User: The target is a rhodanese-like domain-containing protein from Haloferula.

Target sequence: MPADKLPDPASGFELSVKDVEALAPAIASGELCLVDCREQDEWDFNRITGATLVPLSSFAEAAEQVVNANKPTIVYCHHGIRSMRAASWLRSRGLEQSWSMRGGIDAWSDQIDSAVPKY

Starting antibody Fv, numbered sequentially along each chain: VH: EVQLVQSGAEVKKPGASVKVSCKASGYVFILFSMYWVRQAPGQGLEWIGEINPLNGETNFNEKFKSRATLTVDTSTSTAYLELSSLRSEDTAVYYCAREVPLQYWGQGTLVTVSS VL: DIQMTQSPSSLSASVGDRVTITCKASQNIRRFLAWFQQKPGKAPKGLIRSATYLESGVPSRFSGSGSGTDFTLTISSLQPEDFATYYCQQSHETPLTFGQGTKVEIK

Co-folded model of the target and the binder:
Amino acid sequence: MPADKLPDPASGFELSVKDVEALAPAIASGELCLVDCREQDEWDFNRITGATLVPLSSFAEAAEQVVNANKPTIVYCHHGIRSMRAASWLRSRGLEQSWSMRGGIDAWSDQIDSAVPKY
Amino acid sequence: EVQLVQSGAEVKKPGASVKVSCKASGYVFILFSMYWVRQAPGQGLEWIGEINPLNGETNFNEKFKSRATLTVDTSTSTAYLELSSLRSEDTAVYYCAREVPLQYWGQGTLVTVSS
Amino acid sequence: DIQMTQSPSSLSASVGDRVTITCKASQNIRRFLAWFQQKPGKAPKGLIRSATYLESGVPSRFSGSGSGTDFTLTISSLQPEDFATYYCQQSHETPLTFGQGTKVEIK
């Protein structure tokens, strides 16, 4: 899915793991940002290819770079709870094209890439 | 600097209610769930529940579910625990704590329930 | 509910001693285990998360190990400021639960 096929932000805050999988070329090209908002220890265990770690514990500081880049941004965490908060906050900072990946890396492991271990 | 500042000590009679506040500063309030934990005198730590400040969703220890209410006021970055139908065994220090990392705890609020 | 059992309930030790505290979960909690330190009249302070990950600002003499059901907190060389009560806590599922605590006292 090319980045220009992203849904209207007003229609919701979430993308499915299938939607994010389809956006892999745009993530790889840098047209979209894929952000992991988990903590370093979770990142050390697993991650989604192409993601950048921006830990929730330091999100207000580190996410300034994400906001300033002003690119469509997809945030994920373990189950999609933390990333909903992160995406909502990014929109409040002016990054309207911010979404949370529904089900997080747990759903990604189940539905997209079984080589990503569950925890 | 992250700070969680709680309301002052309370003395209550059995059957009353108490509402403890926890004012957060130094971080973006909606990014983190708030936990509530209590500690009876000379006892260990007991988790009461948590609240997601984005949407108000809560999870409770079943022990408290019928008597505890968790709320937030995002405009003041304040979380609240209300515990009703108090009994003497509810005498404890009540703490708020931020979920990530759990280094950030309020100073505690002593609630004493006595007849 | 997942029960967390600490051993010992208390111990006496001297400055410089190696101290080991264990925590056992009633079911597999993988590595979702944290350790806290609490001094009298104070709120708990986080030491370790994810069984082994040292929190920022915590001295390197503290370490954690284990996964599944059996976990250990080790203080490699006890210091005067380490006399406190230590708690483990699981975050694998709600309700979050704590061990009963281990009091470390000066001998």

Model: All structures and outcomes here are computed predictions, not experimental measurements.

User: What does heavy-chain F32D/V100S do?

Model: Predicted binding is greatly reduced, so the starting design stays. Heavy-chain Phe32 originally rests against the target's Leu56 and Ser57, and heavy-chain Val100 against its Glu39. With both made polar, the antibody has no reliable placement. Lost nonpolar packing is a likely cause, but this design cannot apportion the blame.

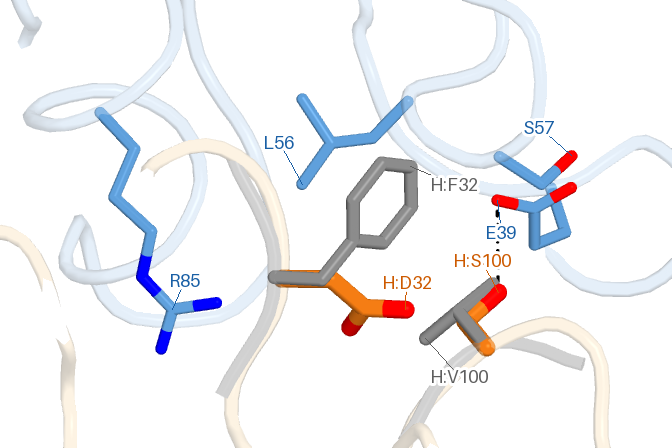
Heavy-chain F32D/V100S near target Glu39, Leu56, Ser57 and Arg85, with old side chains gray, new ones orange and target residues blue. Throughout, dashed lines are the polar contacts of just the one model drawn; the text counts only contacts that most of the models share.

User: What about heavy-chain V28K/E99Y?

Model: This pair sharply reduces predicted binding and is dropped. Heavy-chain Val28 lies against target Trp89, while heavy-chain Glu99 forms a salt bridge with target Arg85. Tyrosine cannot supply that negative charge, and lysine brings a charge to a nonpolar contact. Either could explain why no dependable complex emerges.

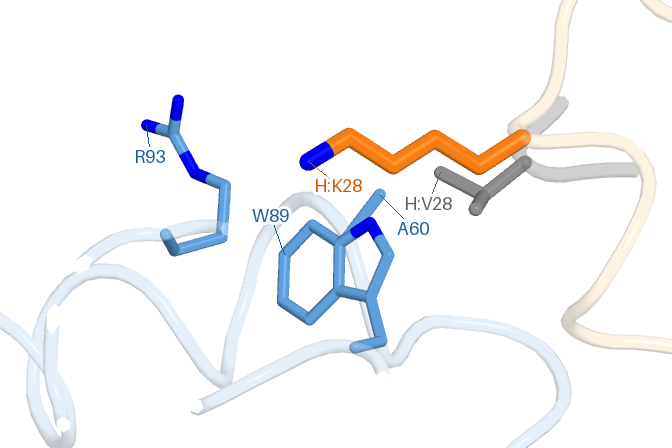
Heavy-chain V28K, laid onto the earlier design's pose, near target Ala60, Trp89 and Arg93.

User: How does heavy-chain L31Y fare?

Model: Predicted binding is much reduced, and leucine stays. Heavy-chain Leu31 nestles among the target's Leu56, Phe59, Arg85 and Trp89, and its backbone hydrogen-bonds to that arginine. The tyrosine variant cannot be placed with confidence. Its bulk or its hydroxyl may be a poor match for this largely hydrophobic patch.

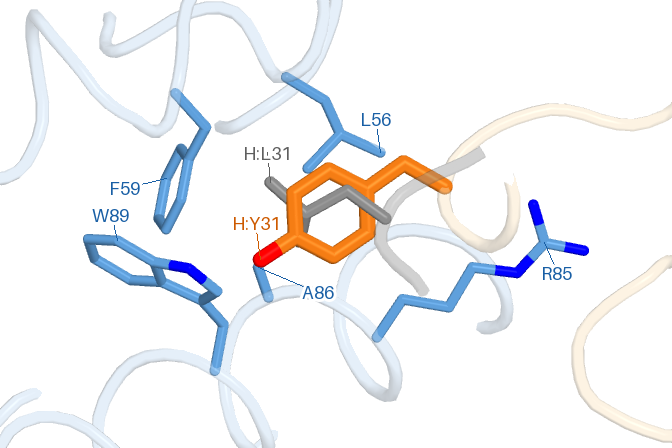
Heavy-chain L31Y among target Leu56, Phe59, Arg85 and Trp89.

User: And heavy-chain L31F?

Model: Predicted binding is essentially unchanged, so the starting design remains the best design so far. Phenylalanine keeps leucine's packing partners and the backbone hydrogen bond, although heavy-chain Leu54 loses touch with target Ser88. Since an aromatic ring fits, tyrosine's problem is probably its hydroxyl, which adds length and is costly to bury without a partner.

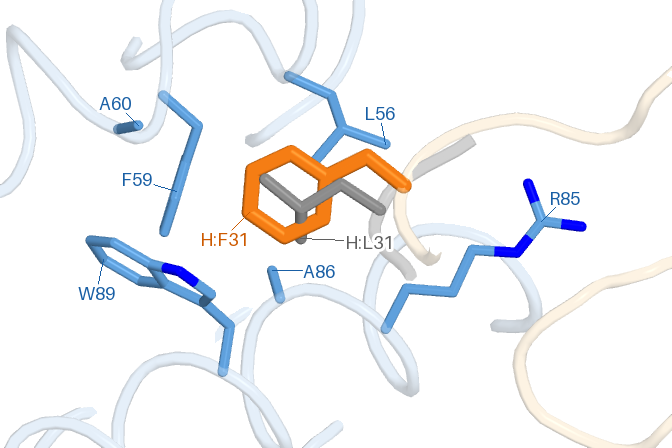
Heavy-chain L31F among target Leu56, Phe59, Arg85 and Trp89.

User: What happens with light-chain R31E?

Model: It strongly reduces predicted binding and is not kept. Light-chain Arg31 leans on target Phe45, whereas the glutamate variant finds no convincing position on the target. The target's Asp41 and Glu42 are nearby, so repulsion between negative charges is a plausible reason.

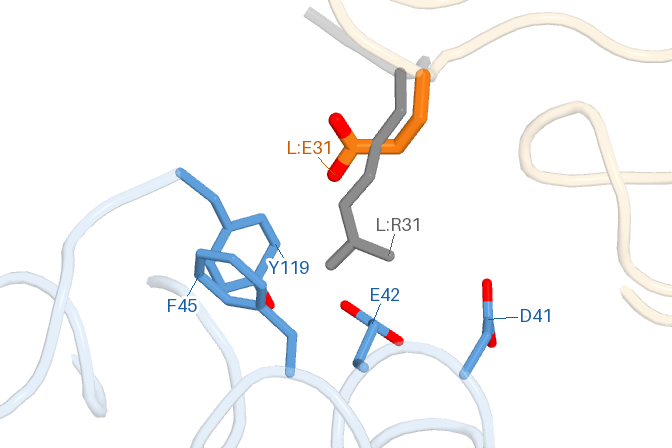
Light-chain R31E beside target Asp41, Glu42, Phe45 and Tyr119.

User: What comes of heavy-chain R98F/V100Y?

Model: Predicted binding is heavily reduced, and neither mutation is retained. In CDR-H3, heavy-chain Arg98 only grazes target Ser57, and heavy-chain Val100 contacts target Glu39. With aromatic rings at both positions, the arrangement of the complex becomes uncertain. They may crowd the interface or reshape the loop, but their effects cannot be separated.

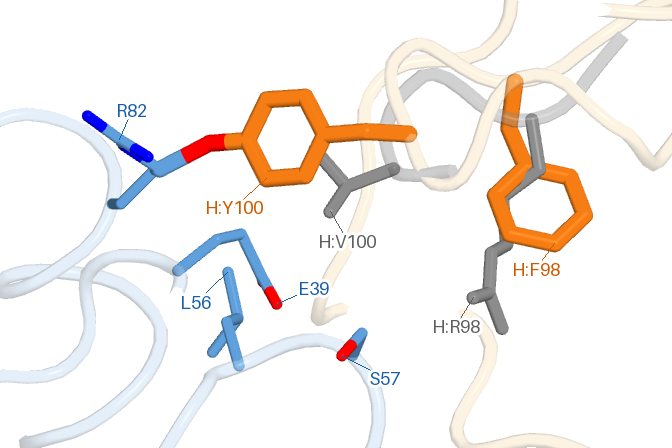
Heavy-chain R98F/V100Y near target Glu39, Leu56, Ser57 and Arg82.

User: What does heavy-chain S33A do?

Model: Predicted binding is improved, making this the best design so far. Heavy-chain Ser33 hydrogen-bonds to target Arg85, while alanine merely brushes it, so the contacts alone do not explain the gain. One possibility is that the serine's hydrogen bond does not repay the cost of stripping water from its hydroxyl.

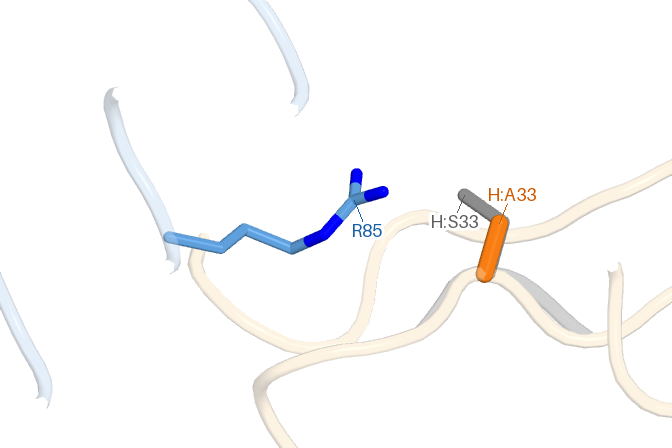
Heavy-chain S33A next to target Arg85.

User: With that alanine in place, what about heavy-chain L31Y/L54Y?

Model: Predicted binding is greatly reduced, and both leucines stay. In the best design so far, heavy-chain Leu31 touches target Leu56, Phe59 and Trp89, and heavy-chain Leu54 lies along the target helix at Met84, Arg85 and Ser88. The double mutant has no trustworthy placement. Heavy-chain L31Y is already damaging alone, so this says little about tyrosine at position 54.

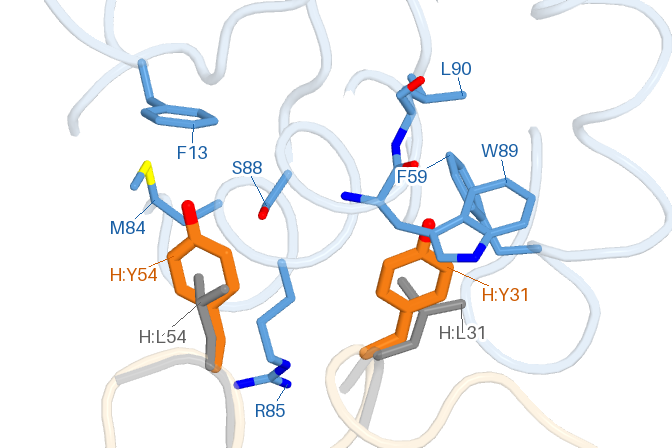
Heavy-chain L31Y/L54Y, laid onto the earlier design's pose, near target Phe59, Met84, Arg85, Ser88 and Trp89.

User: How does light-chain F32V/H92R turn out?

Model: The pair improves predicted binding, and both mutations are carried forward. Light-chain Phe32 sits against target Tyr119, which the smaller valine hardly reaches. Light-chain position 92 makes no lasting target contact as either histidine or arginine. These contacts offer no clear reason for the gain, and neither mutation can be credited alone.

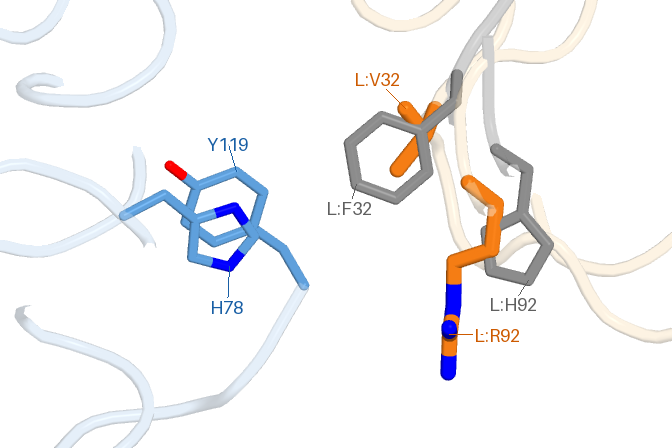
Light-chain F32V/H92R with target His78 and Tyr119.

User: What about heavy-chain F32D by itself?

Model: Predicted binding is sharply reduced, so phenylalanine stays. Its ring covers target Leu56 and Ser57, whereas aspartate gives up that packing and only skims target Arg85. This surface appears to need a nonpolar partner. The mutation could also account for the loss with heavy-chain F32D/V100S, leaving the serine's effect unknown.

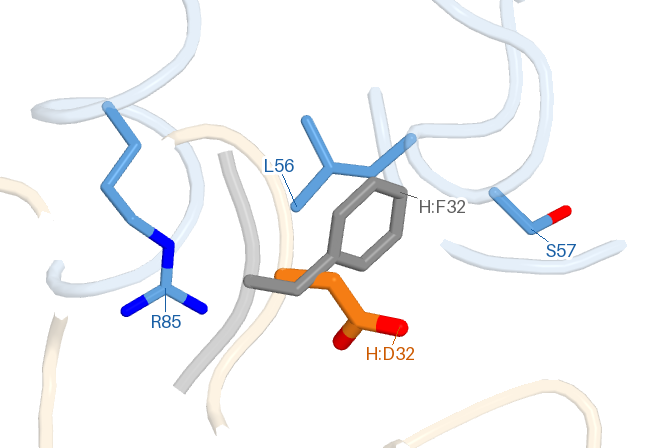
Heavy-chain F32D near target Leu56, Ser57 and Arg85.

User: And heavy-chain L31E?

Model: It greatly reduces predicted binding and is set aside. The antibody adopts a different pose, in which heavy-chain Glu31 touches target Leu56 and Arg82 and forms a salt bridge with target Arg85. Gone are leucine's contacts with target Phe59 and Trp89 and its backbone hydrogen bond. The new charge pair apparently cannot make up for the original hydrophobic fit.

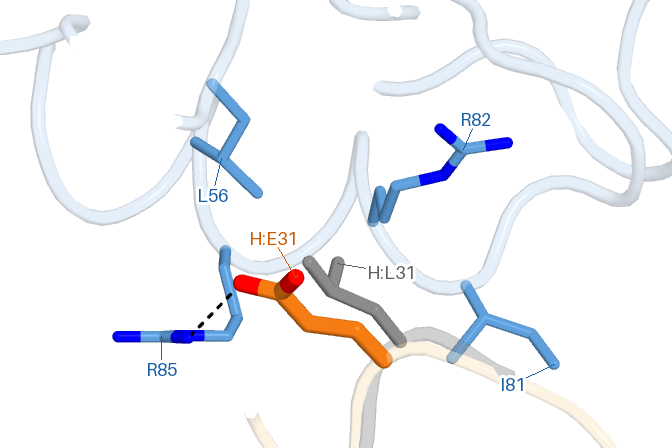
Heavy-chain L31E, with the old binder laid onto the new pose, near target Leu56, Ile81, Arg82 and Arg85.

User: What is the effect of heavy-chain A33N?

Model: Predicted binding is much reduced, and alanine is retained. Heavy-chain Ala33 makes only glancing contact with target Arg85, and asparagine leaves the complex without a well-defined arrangement. With alanine ahead of serine and asparagine far behind alanine, the position seems to favor a small, nonpolar side chain.

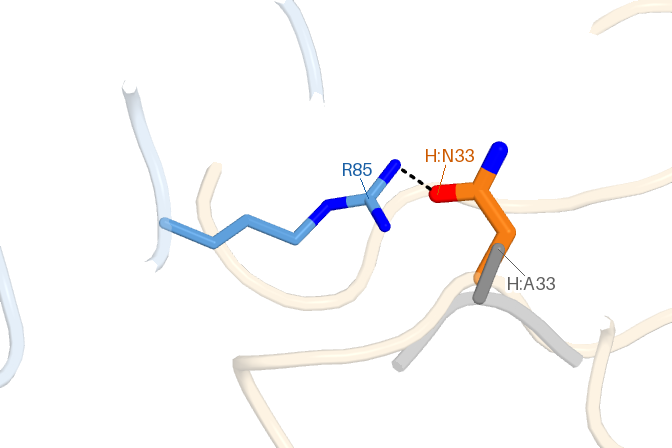
Heavy-chain A33N next to target Arg85.

User: How about heavy-chain N52V/L54G?

Model: Predicted binding is strongly reduced, so the pair is discarded. Heavy-chain Asn52 both presses against target Arg85 and hydrogen-bonds to it, while heavy-chain Leu54 contacts target Arg85 and Ser88. The variant yields no reliable pose. Valine cannot make a side-chain hydrogen bond, and glycine removes packing surface and loosens the backbone, so either may contribute.

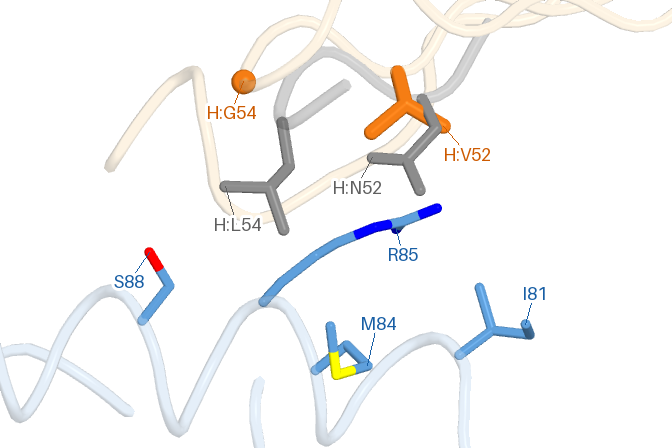
Heavy-chain N52V/L54G beside target Ile81, Met84, Arg85 and Ser88.

User: What does heavy-chain V100L do?

Model: It leaves predicted binding about the same, and valine stays. Heavy-chain Val100 now touches target Glu39 and Leu56. Leucine keeps only the glutamate contact, and heavy-chain Asn52 stops packing against target Arg85. A somewhat larger aliphatic side chain seems tolerated here without offering any advantage.

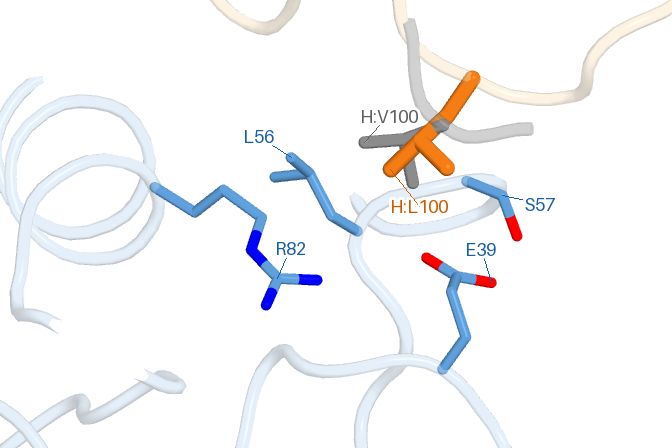
Heavy-chain V100L near target Glu39, Leu56, Ser57 and Arg82.

User: What happens with light-chain R30I?

Model: Predicted binding is improved, and this becomes the best design so far. Light-chain Arg30 lies against target Lys118 and Tyr119 and hydrogen-bonds to the tyrosine's backbone. Isoleucine retains only the packing against the tyrosine. The gain may come from removing a positive charge beside the lysine, or from having a less flexible side chain to hold still.

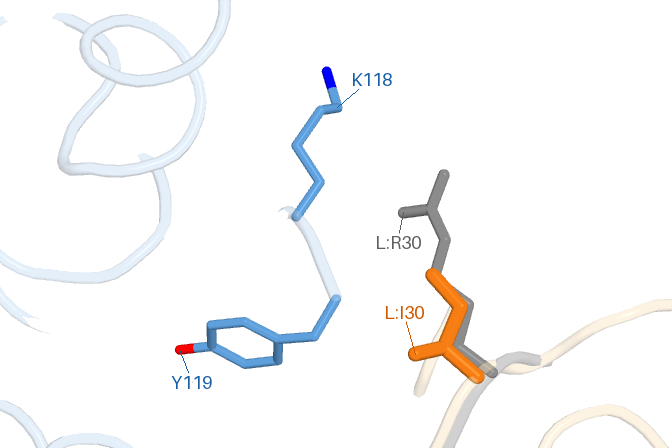
Light-chain R30I beside target Lys118 and Tyr119.

User: And light-chain R31I?

Model: This mutation improves predicted binding and is kept. Light-chain Arg31 contacts target Phe45 and hydrogen-bonds to the backbone of target Asp41. Isoleucine loses the bond but stays against the ring, and elsewhere heavy-chain Pro53 gains contact with target Arg85. A compact hydrophobic group probably suits the ring better than arginine does, without the repulsion suspected for glutamate.

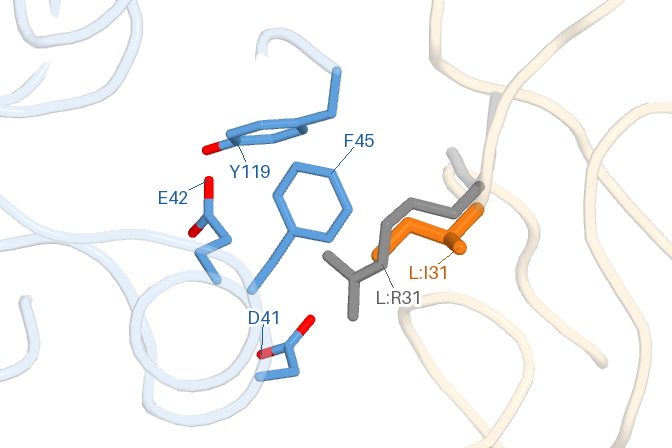
Light-chain R31I beside target Asp41, Glu42, Phe45 and Tyr119.

User: Which design is best overall?

Model: It combines heavy-chain S33A with light-chain R30I/R31I/F32V/H92R. Its predicted binding is greatly improved over the start, and its interface is modelled with confidence.

Final sequence: VH: EVQLVQSGAEVKKPGASVKVSCKASGYVFILFAMYWVRQAPGQGLEWIGEINPLNGETNFNEKFKSRATLTVDTSTSTAYLELSSLRSEDTAVYYCAREVPLQYWGQGTLVTVSS VL: DIQMTQSPSSLSASVGDRVTITCKASQNIIIVLAWFQQKPGKAPKGLIRSATYLESGVPSRFSGSGSGTDFTLTISSLQPEDFATYYCQQSRETPLTFGQGTKVEIK

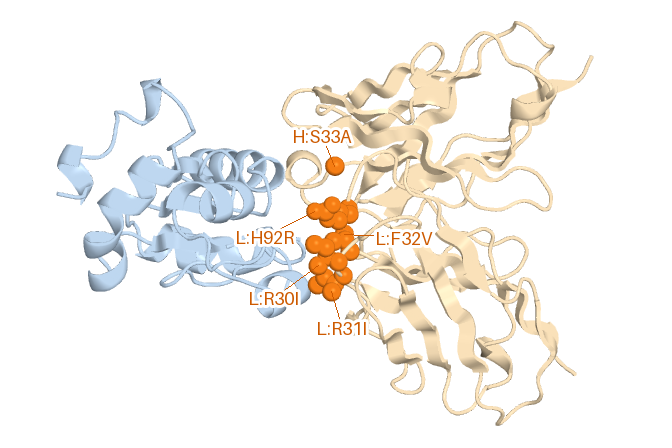
The whole final complex, with the target pale blue, the binder pale orange and side chains that differ from the start as orange spheres.

User: What does this target want from a binder?

Model: The predictions favor nonpolar cover for the patch around target Leu56 and Trp89. Heavy-chain position 31 takes leucine or phenylalanine, with heavy-chain Phe32 beside it and heavy-chain Val28 against the tryptophan.

Target Arg85 is the main polar anchor. On the heavy chain, Glu99 supplies its salt bridge, Asn52 and the backbone of Leu31 hydrogen-bond to it, and Pro53 and Leu54 pack against it, while position 33 does best as alanine. Heavy-chain position 100 accepts valine or leucine against target Glu39. Heavy-chain positions 28, 52, 54 and 99 change only in pairs, so their individual importance is inferred from contacts.

On the light chain, the predictions favor isoleucine at positions 30 and 31, facing target Phe45 and Tyr119. Light-chain Val32 also meets that tyrosine in the final design, though its benefit cannot be separated from that of light-chain Arg92. Light-chain Arg49, Ser50 and Tyr53, never mutated here, hold target Asp41 through a salt bridge, a hydrogen bond and packing.

The predictions disfavor acidic residues at heavy-chain positions 31 and 32 and light-chain position 31, tyrosine at heavy-chain position 31, and asparagine at heavy-chain position 33. Overall, they favor keeping the existing salt bridges and surrounding them with well-fitting nonpolar side chains, even at the cost of a hydrogen bond.